The starting design is an 84-residue minibinder that rests its first and third helices against a bacterial SnoaL-like domain protein. All structures and binding outcomes here are computed predictions, and none comes from an assay.

Target: MDKTDANKALVADFVRDVLRGENPDKLPEYIAGEDYIQHNVDIADGLTGLTTAFAAMAEQGVAMVYDKVFKVLGQGNFVLVLGDGEFGGKPVAFYDLFRVADGKIAEHWDIIEEIPAESEWANTNGKL

Starting design: NEEDEEEEEEFRKILLRIFVKIIKGMSEEQIERRIKRAKKKIEKLENEDGDGDSSERYSDLVFLRIMLDYMQRRYNKYIKKKKQ

Structure prediction before any mutation:
């Protein structure tokens, strides 16, 4: 398996285990510890930043539901994941970019966009 | 091969969508600082290219060049607007 395929598999497993919640205790196995760099302005750097953000969502009752992965694309040490689900009870599209280093997720960027009701769409294709 | 080229193109399209939204909210000063950082990182990686055998280095260069190109275009538009 080449390095891009390995990076895609690592990120796909992270999405399954952590974001979709199948094995959330595995989070530290995926993340480059406190060197992890976060670009979501609501989440602090490091593994501690992620655990704090997840705990805050749970305490506030803010549900993040990662329903479906539409694409996993890789280029070297970068992996893009496109999916949908719910955030705070609203349907959303998830766009996640990950940089992998030394077999760990080292850096993350995201965009979360609300998916309007289908009756509001100008087309029949949707966001994804 | 053709499958790799198609995935690379799709990756670049989606990457640009993400960074267009992220960069849209940045000030001229924030964009200028990021341009300087990207240029320095590219120069460092290119100077280390003695044999060209690192796939991480290659993908870092591709990523940086894409981001730099877009940031430079947006910065140039800001400068042009400021001249009126």

Helix 1 lies across the target's strands, with binder F11, I14, L15, I18, F19 and I22 covering a mostly hydrophobic surface that includes target L73, F78, L80, Y95, L97 and W109. Helix 3 adds F63 to that surface and meets target K3 and N77 through polar side chains. Each mutant is built on the template, meaning the best design so far.

The first mutant, I18V, shortens a binder side chain that touches target Y95. In the prediction, this renders the binder neither more nor less potent. Valine still reaches Y95, so the extra carbon seems dispensable, and the template keeps I18.

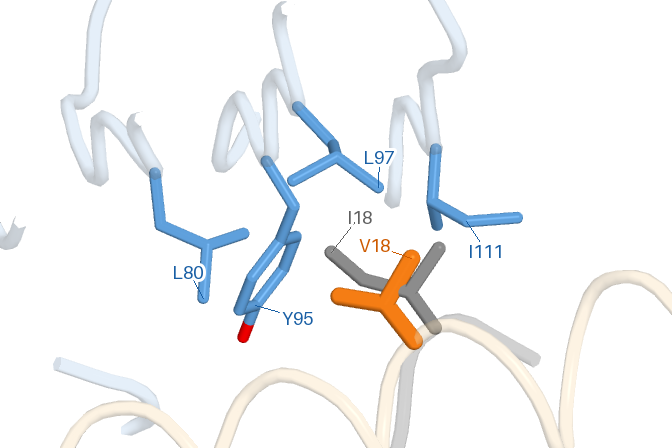
I18V near target L80, Y95, L97 and I111, with the old side chain gray, the new one orange and target residues blue. Here and below, any dashes link polar atoms that lie close in one sampled model; the text goes by what most predictions agree on, which may be fewer bonds.

D4R, E8D and D60E come together. Binder D4 grazes target Q75, E8 leans on it, and D60 hydrogen-bonds to target N77. The set is expected to improve binding and becomes the template. R4 forms salt bridges with target D2 and D5, D8 stays on Q75, and E60 keeps the hydrogen bond while reaching target F78. The new charge pairing and longer reach may both help, although binder E56 loses its salt bridge to target K3.

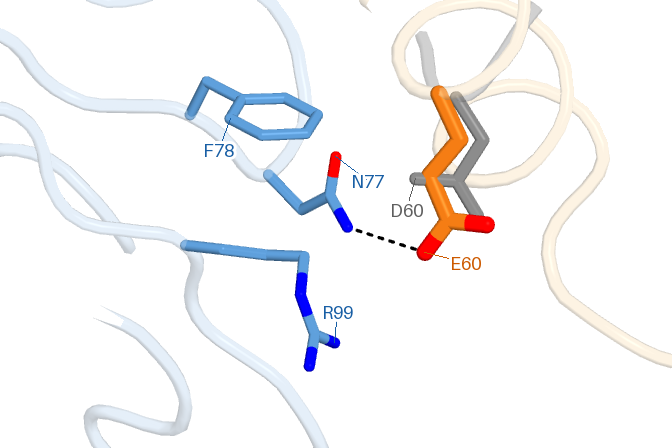
D60E beside target N77, F78 and R99.

F11M replaces the binder ring that spans target L73, G74, Q75, F78, V79, L80 and L97. Against the template, it likely loses on binding and is dropped. Methionine keeps these neighbours except L97, suggesting that it fills the site less fully here.

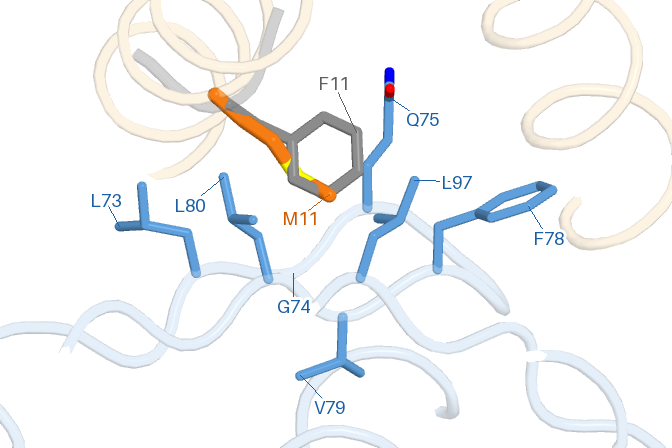
F11M among target L73, F78, L80 and L97.

The next mutant combines I18R, F19K and E56I. Binder I18 touches target Y95, F19 brushes target L97 and W109, and E56 hydrogen-bonds to target N77. Under this variant, interaction is predicted to be strongly disfavoured, and the template stands. No reliable pose emerges. Charges on the hydrophobic face and the loss of a polar partner for N77 are both plausible causes.

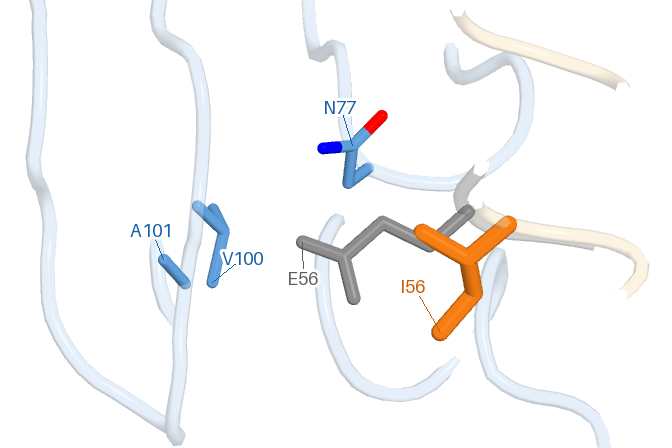
E56I, laid onto the template's pose, near target N77, V100 and A101.

E56D shortens that same binder acid beside target N77. Engineered into the template, it tightens predicted binding and is kept. D56 forms a salt bridge with target K3 and still touches N77, while binder S59 gains contact with target F78 and E60 with target R99. The shorter side chain probably places its charge better and lets helix 3 settle in.

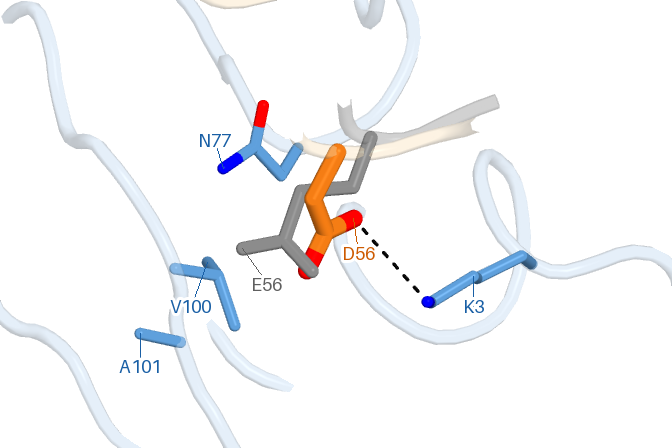
E56D with target K3 and N77.

R4M, R17Q and S59A alter the binder's salt bridges to target D2 and D5, its hydrogen bond to target Y95 and a contact with target F78, respectively. The variant shows poorer predicted binding and is set aside. A59 still touches F78, but M4 and Q17 hold no lasting contact, so losing the arginines' polar interactions is a likely cost.

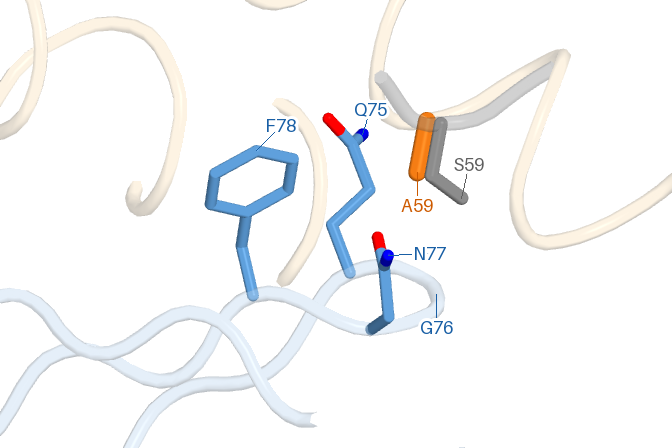
S59A beside target Q75, G76, N77 and F78.

F11M returns on the template carrying D56, where the binder ring still stretches from target L73 to L97. It renders the binder far less potent in the model, and F11 stays. Methionine again misses L97, though the contacts do not explain why the penalty is larger.

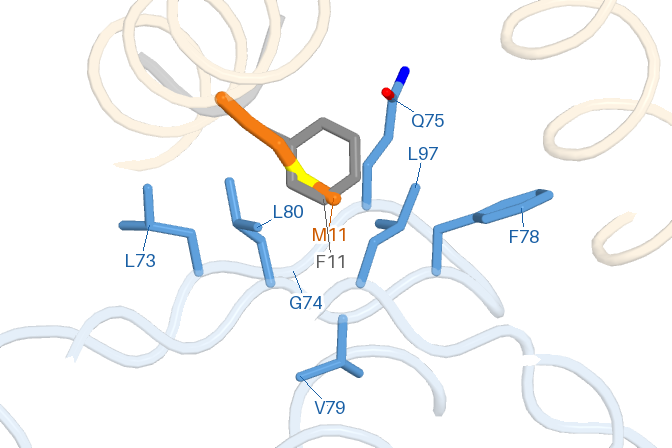
F11M with target L73, F78, L80 and L97.

D53K, E60R and F63L are made at once. Binder D53 pairs with target K3, E60 bonds to target N77 and R99, and F63 touches target F78, L97 and W109. The combination is expected to weaken binding greatly and is discarded. K53 has no steady partner, R60 merely touches N77, and L63 reaches only F78. Positive charges are probably unwelcome near K3 and R99, and the smaller leucine covers less hydrophobic surface.

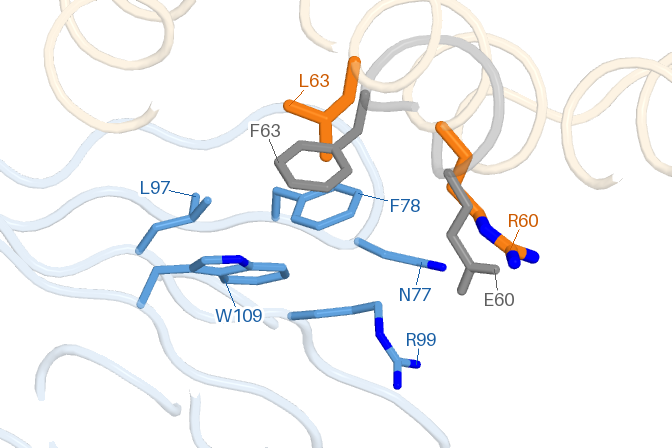
E60R and F63L near target N77, F78, L97, R99 and W109.

F11W enlarges the binder ring lying between target L73, F78, L80 and L97. Against the template, it likely loses on binding, so it is not kept. Tryptophan gives up target V79 and L97, and binder E60 loses its salt bridge to target R99. The bulkier ring may sit poorly enough to shift helix 3.

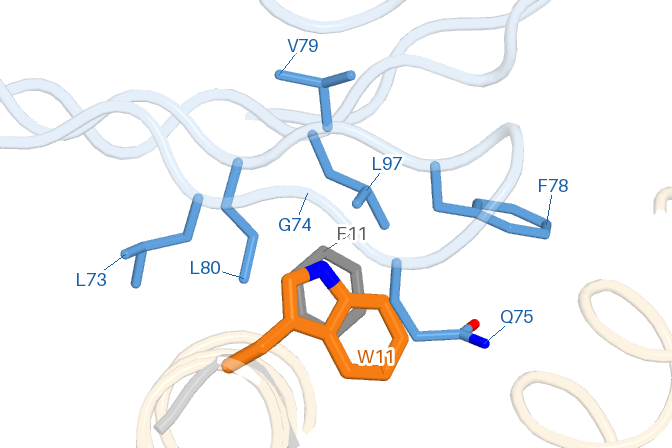
F11W among target L73, F78, V79, L80 and L97.

M67F changes a helix 3 residue that has no lasting contact with the target. Under this variant, interaction is predicted to be favoured, and it becomes the template. F67 has no steady contact either, while binder F11 slips off target L97 and R4 off target T4. The contacts do not explain the gain, which might come from packing within the binder.

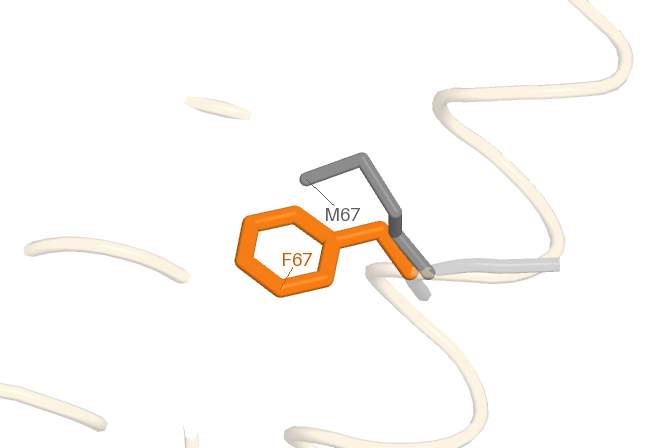
M67F, with no target residue close enough to be drawn.

The next mutant joins F11M with L15V and S55K. Binder F11 now covers target L73 to G74's neighbouring strand surface, including F78 and L80, while L15 touches target L97 and S55 skims target K3. Engineered into the template, the trio tightens predicted binding and is carried forward. M11 keeps all of the ring's partners, V15 stays on L97, and K55 is only loosely involved. Binder R12 gains a hydrogen bond to target Q75, though E60 loses its salt bridge to target R99 and F63 leaves L97. Methionine may be tolerated now because F11 had already lost L97, or because V15 changes the fit. No single mutation can take the credit.

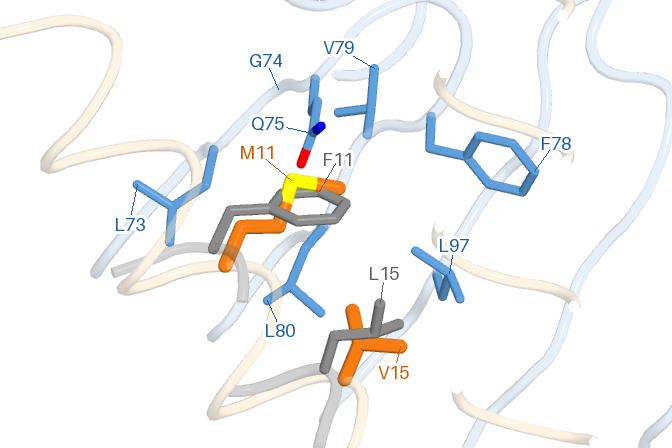
F11M and L15V against target L73, Q75, F78, L80 and L97.

D56S removes the binder charge that pairs with target K3 next to N77. The variant shows much poorer predicted binding, and D56 stays. Serine hydrogen-bonds to the backbone of N77, but binder S59 loses its own bond there, and neither position 56 nor D53 pairs with K3 any longer. A short acid seems to hold this polar cluster together.

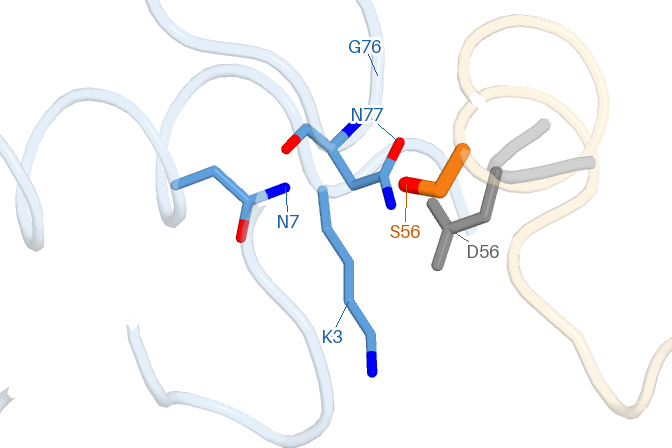
D56S near target K3, G76 and N77.

R4E, D8V and I18V follow. Binder R4 pairs with target D2 and D5, D8 touches target Q75, and I18 touches target Y95 and I111. Together they render the binder less potent in the prediction and are dropped. Both valines keep their partners, whereas E4 loses the salt bridges and sits near the like-charged D2. Since I18V was neutral earlier, the charge reversal is the leading suspect, although D8V may contribute.

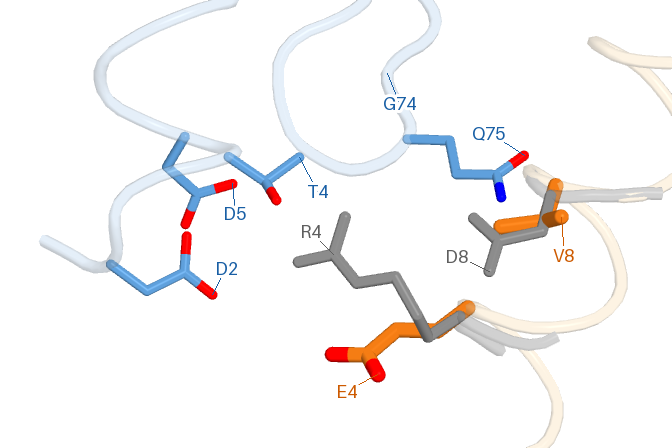
R4E and D8V near target D2, T4, D5 and Q75.

V15I adds one carbon to the binder residue on target L97. It is expected to weaken binding sharply, and V15 is retained. Isoleucine still touches L97, but binder R12 loses its hydrogen bond to target Q75, and S59 loses its bonds to target N77. Leucine served in earlier templates, so the trouble is probably isoleucine's shape in this setting more than size alone.

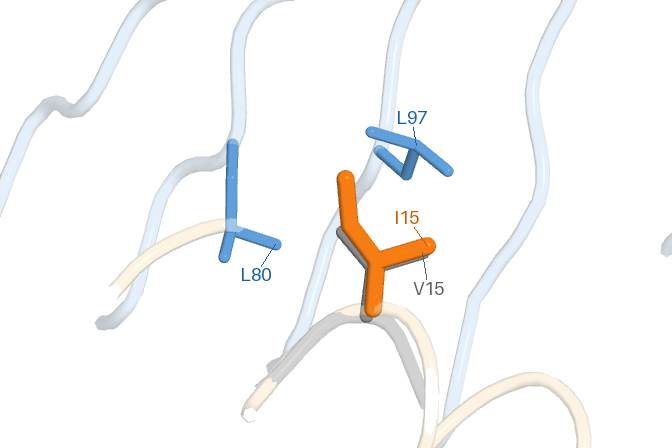
V15I beside target L80 and L97.

D56E, S59G and E60F change the binder residues around target N77, which also reach target K3, F78 and R99. Against the template, this mutant likely loses by a wide margin and is discarded. The model cannot place it with confidence. It undoes the earlier shortening at position 56 and removes hydrogen-bonding side chains, and glycine may also destabilise the helix.

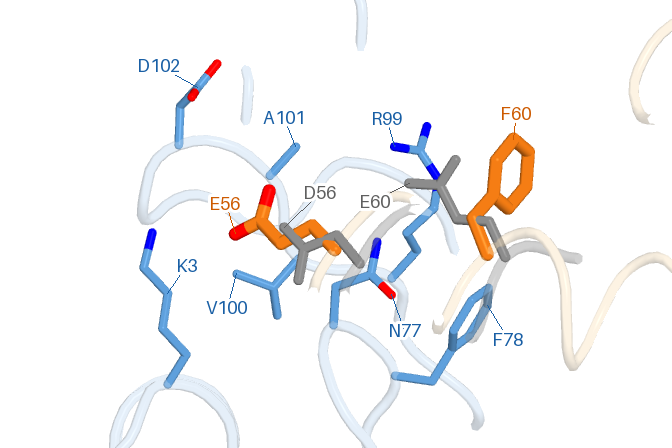
D56E and E60F near target K3, N77, F78 and R99.

K83N lies at the binder's C-terminal end, with no steady target contact. Under this variant, interaction is predicted to be essentially unaffected, and the template keeps K83. Asparagine finds no partner either, as expected for a position outside the interface.

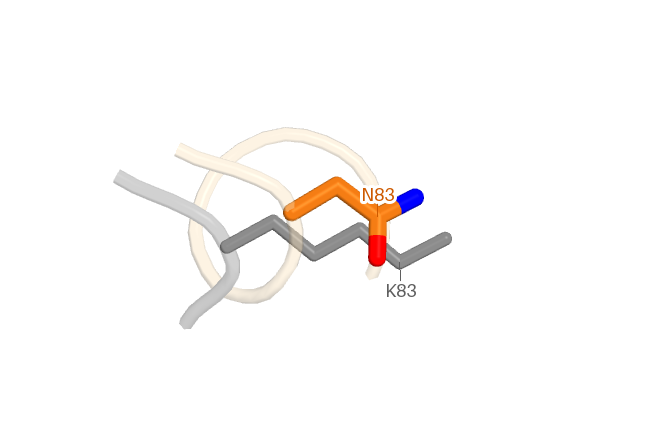
K83N, with no target residue near enough to be drawn.

F63Y adds a hydroxyl to the binder ring resting on target Q75 and F78. Engineered into the template, it loosens predicted binding and is not kept. Tyrosine retains both contacts and adds a hydrogen bond to Q75, so the contacts alone do not explain the loss. The bond may not repay the cost of taking the hydroxyl out of water.

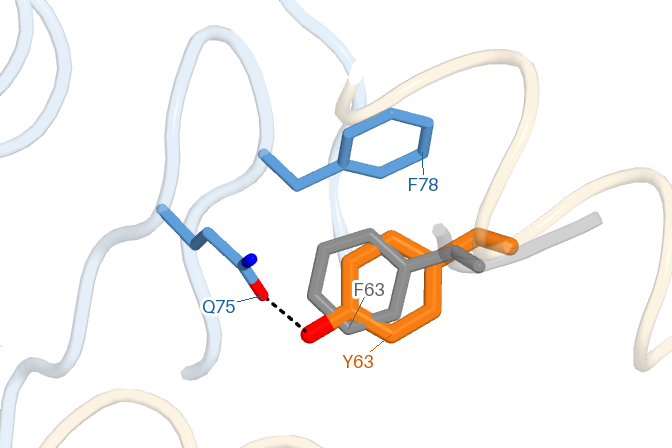
F63Y against target Q75 and F78.

The best design carries D4R, E8D, F11M, L15V, S55K, E56D, D60E and M67F. It has a confidently modelled interface and is predicted to bind far better than the start.

Final design: NEEREEEDEEMRKIVLRIFVKIIKGMSEEQIERRIKRAKKKIEKLENEDGDGDSKDRYSELVFLRIFLDYMQRRYNKYIKKKKQ

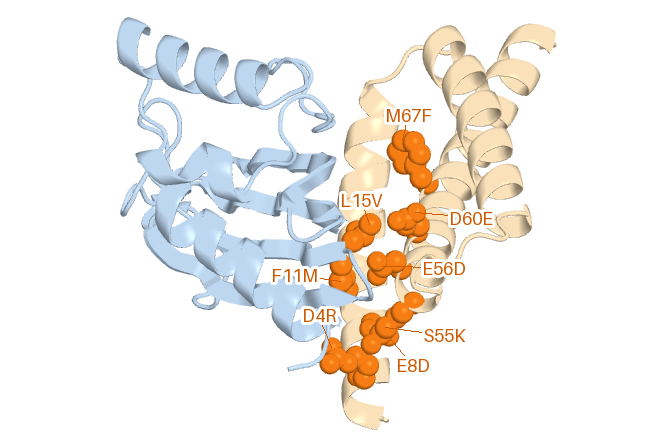
The final complex, with the target pale blue, the binder pale orange and side chains that differ from the start as orange spheres.

On this target, the predictions favour a closely fitted hydrophobic face with matched charges around it. Binder positions 11, 14, 15, 18, 19, 22 and 63 carry that face. Position 11 suits phenylalanine, or methionine in the company of V15, K55 and F67. Position 18 accepts isoleucine or valine, and position 63 does best with phenylalanine.

At the edges, the favoured binder has arginine at 4 for target D2 and D5, aspartates at 53 and 56 for target K3, and S59 and E60 to hydrogen-bond with target N77. Binder E7, E10 and K21 pair with target K8, K71 and E113, though they were never varied. The predictions argue against F11W, V15I, D56S and F63Y. From combined mutants only, they also discourage charges on the hydrophobic face, an acid near target D2, and positive residues at binder positions 53 and 60.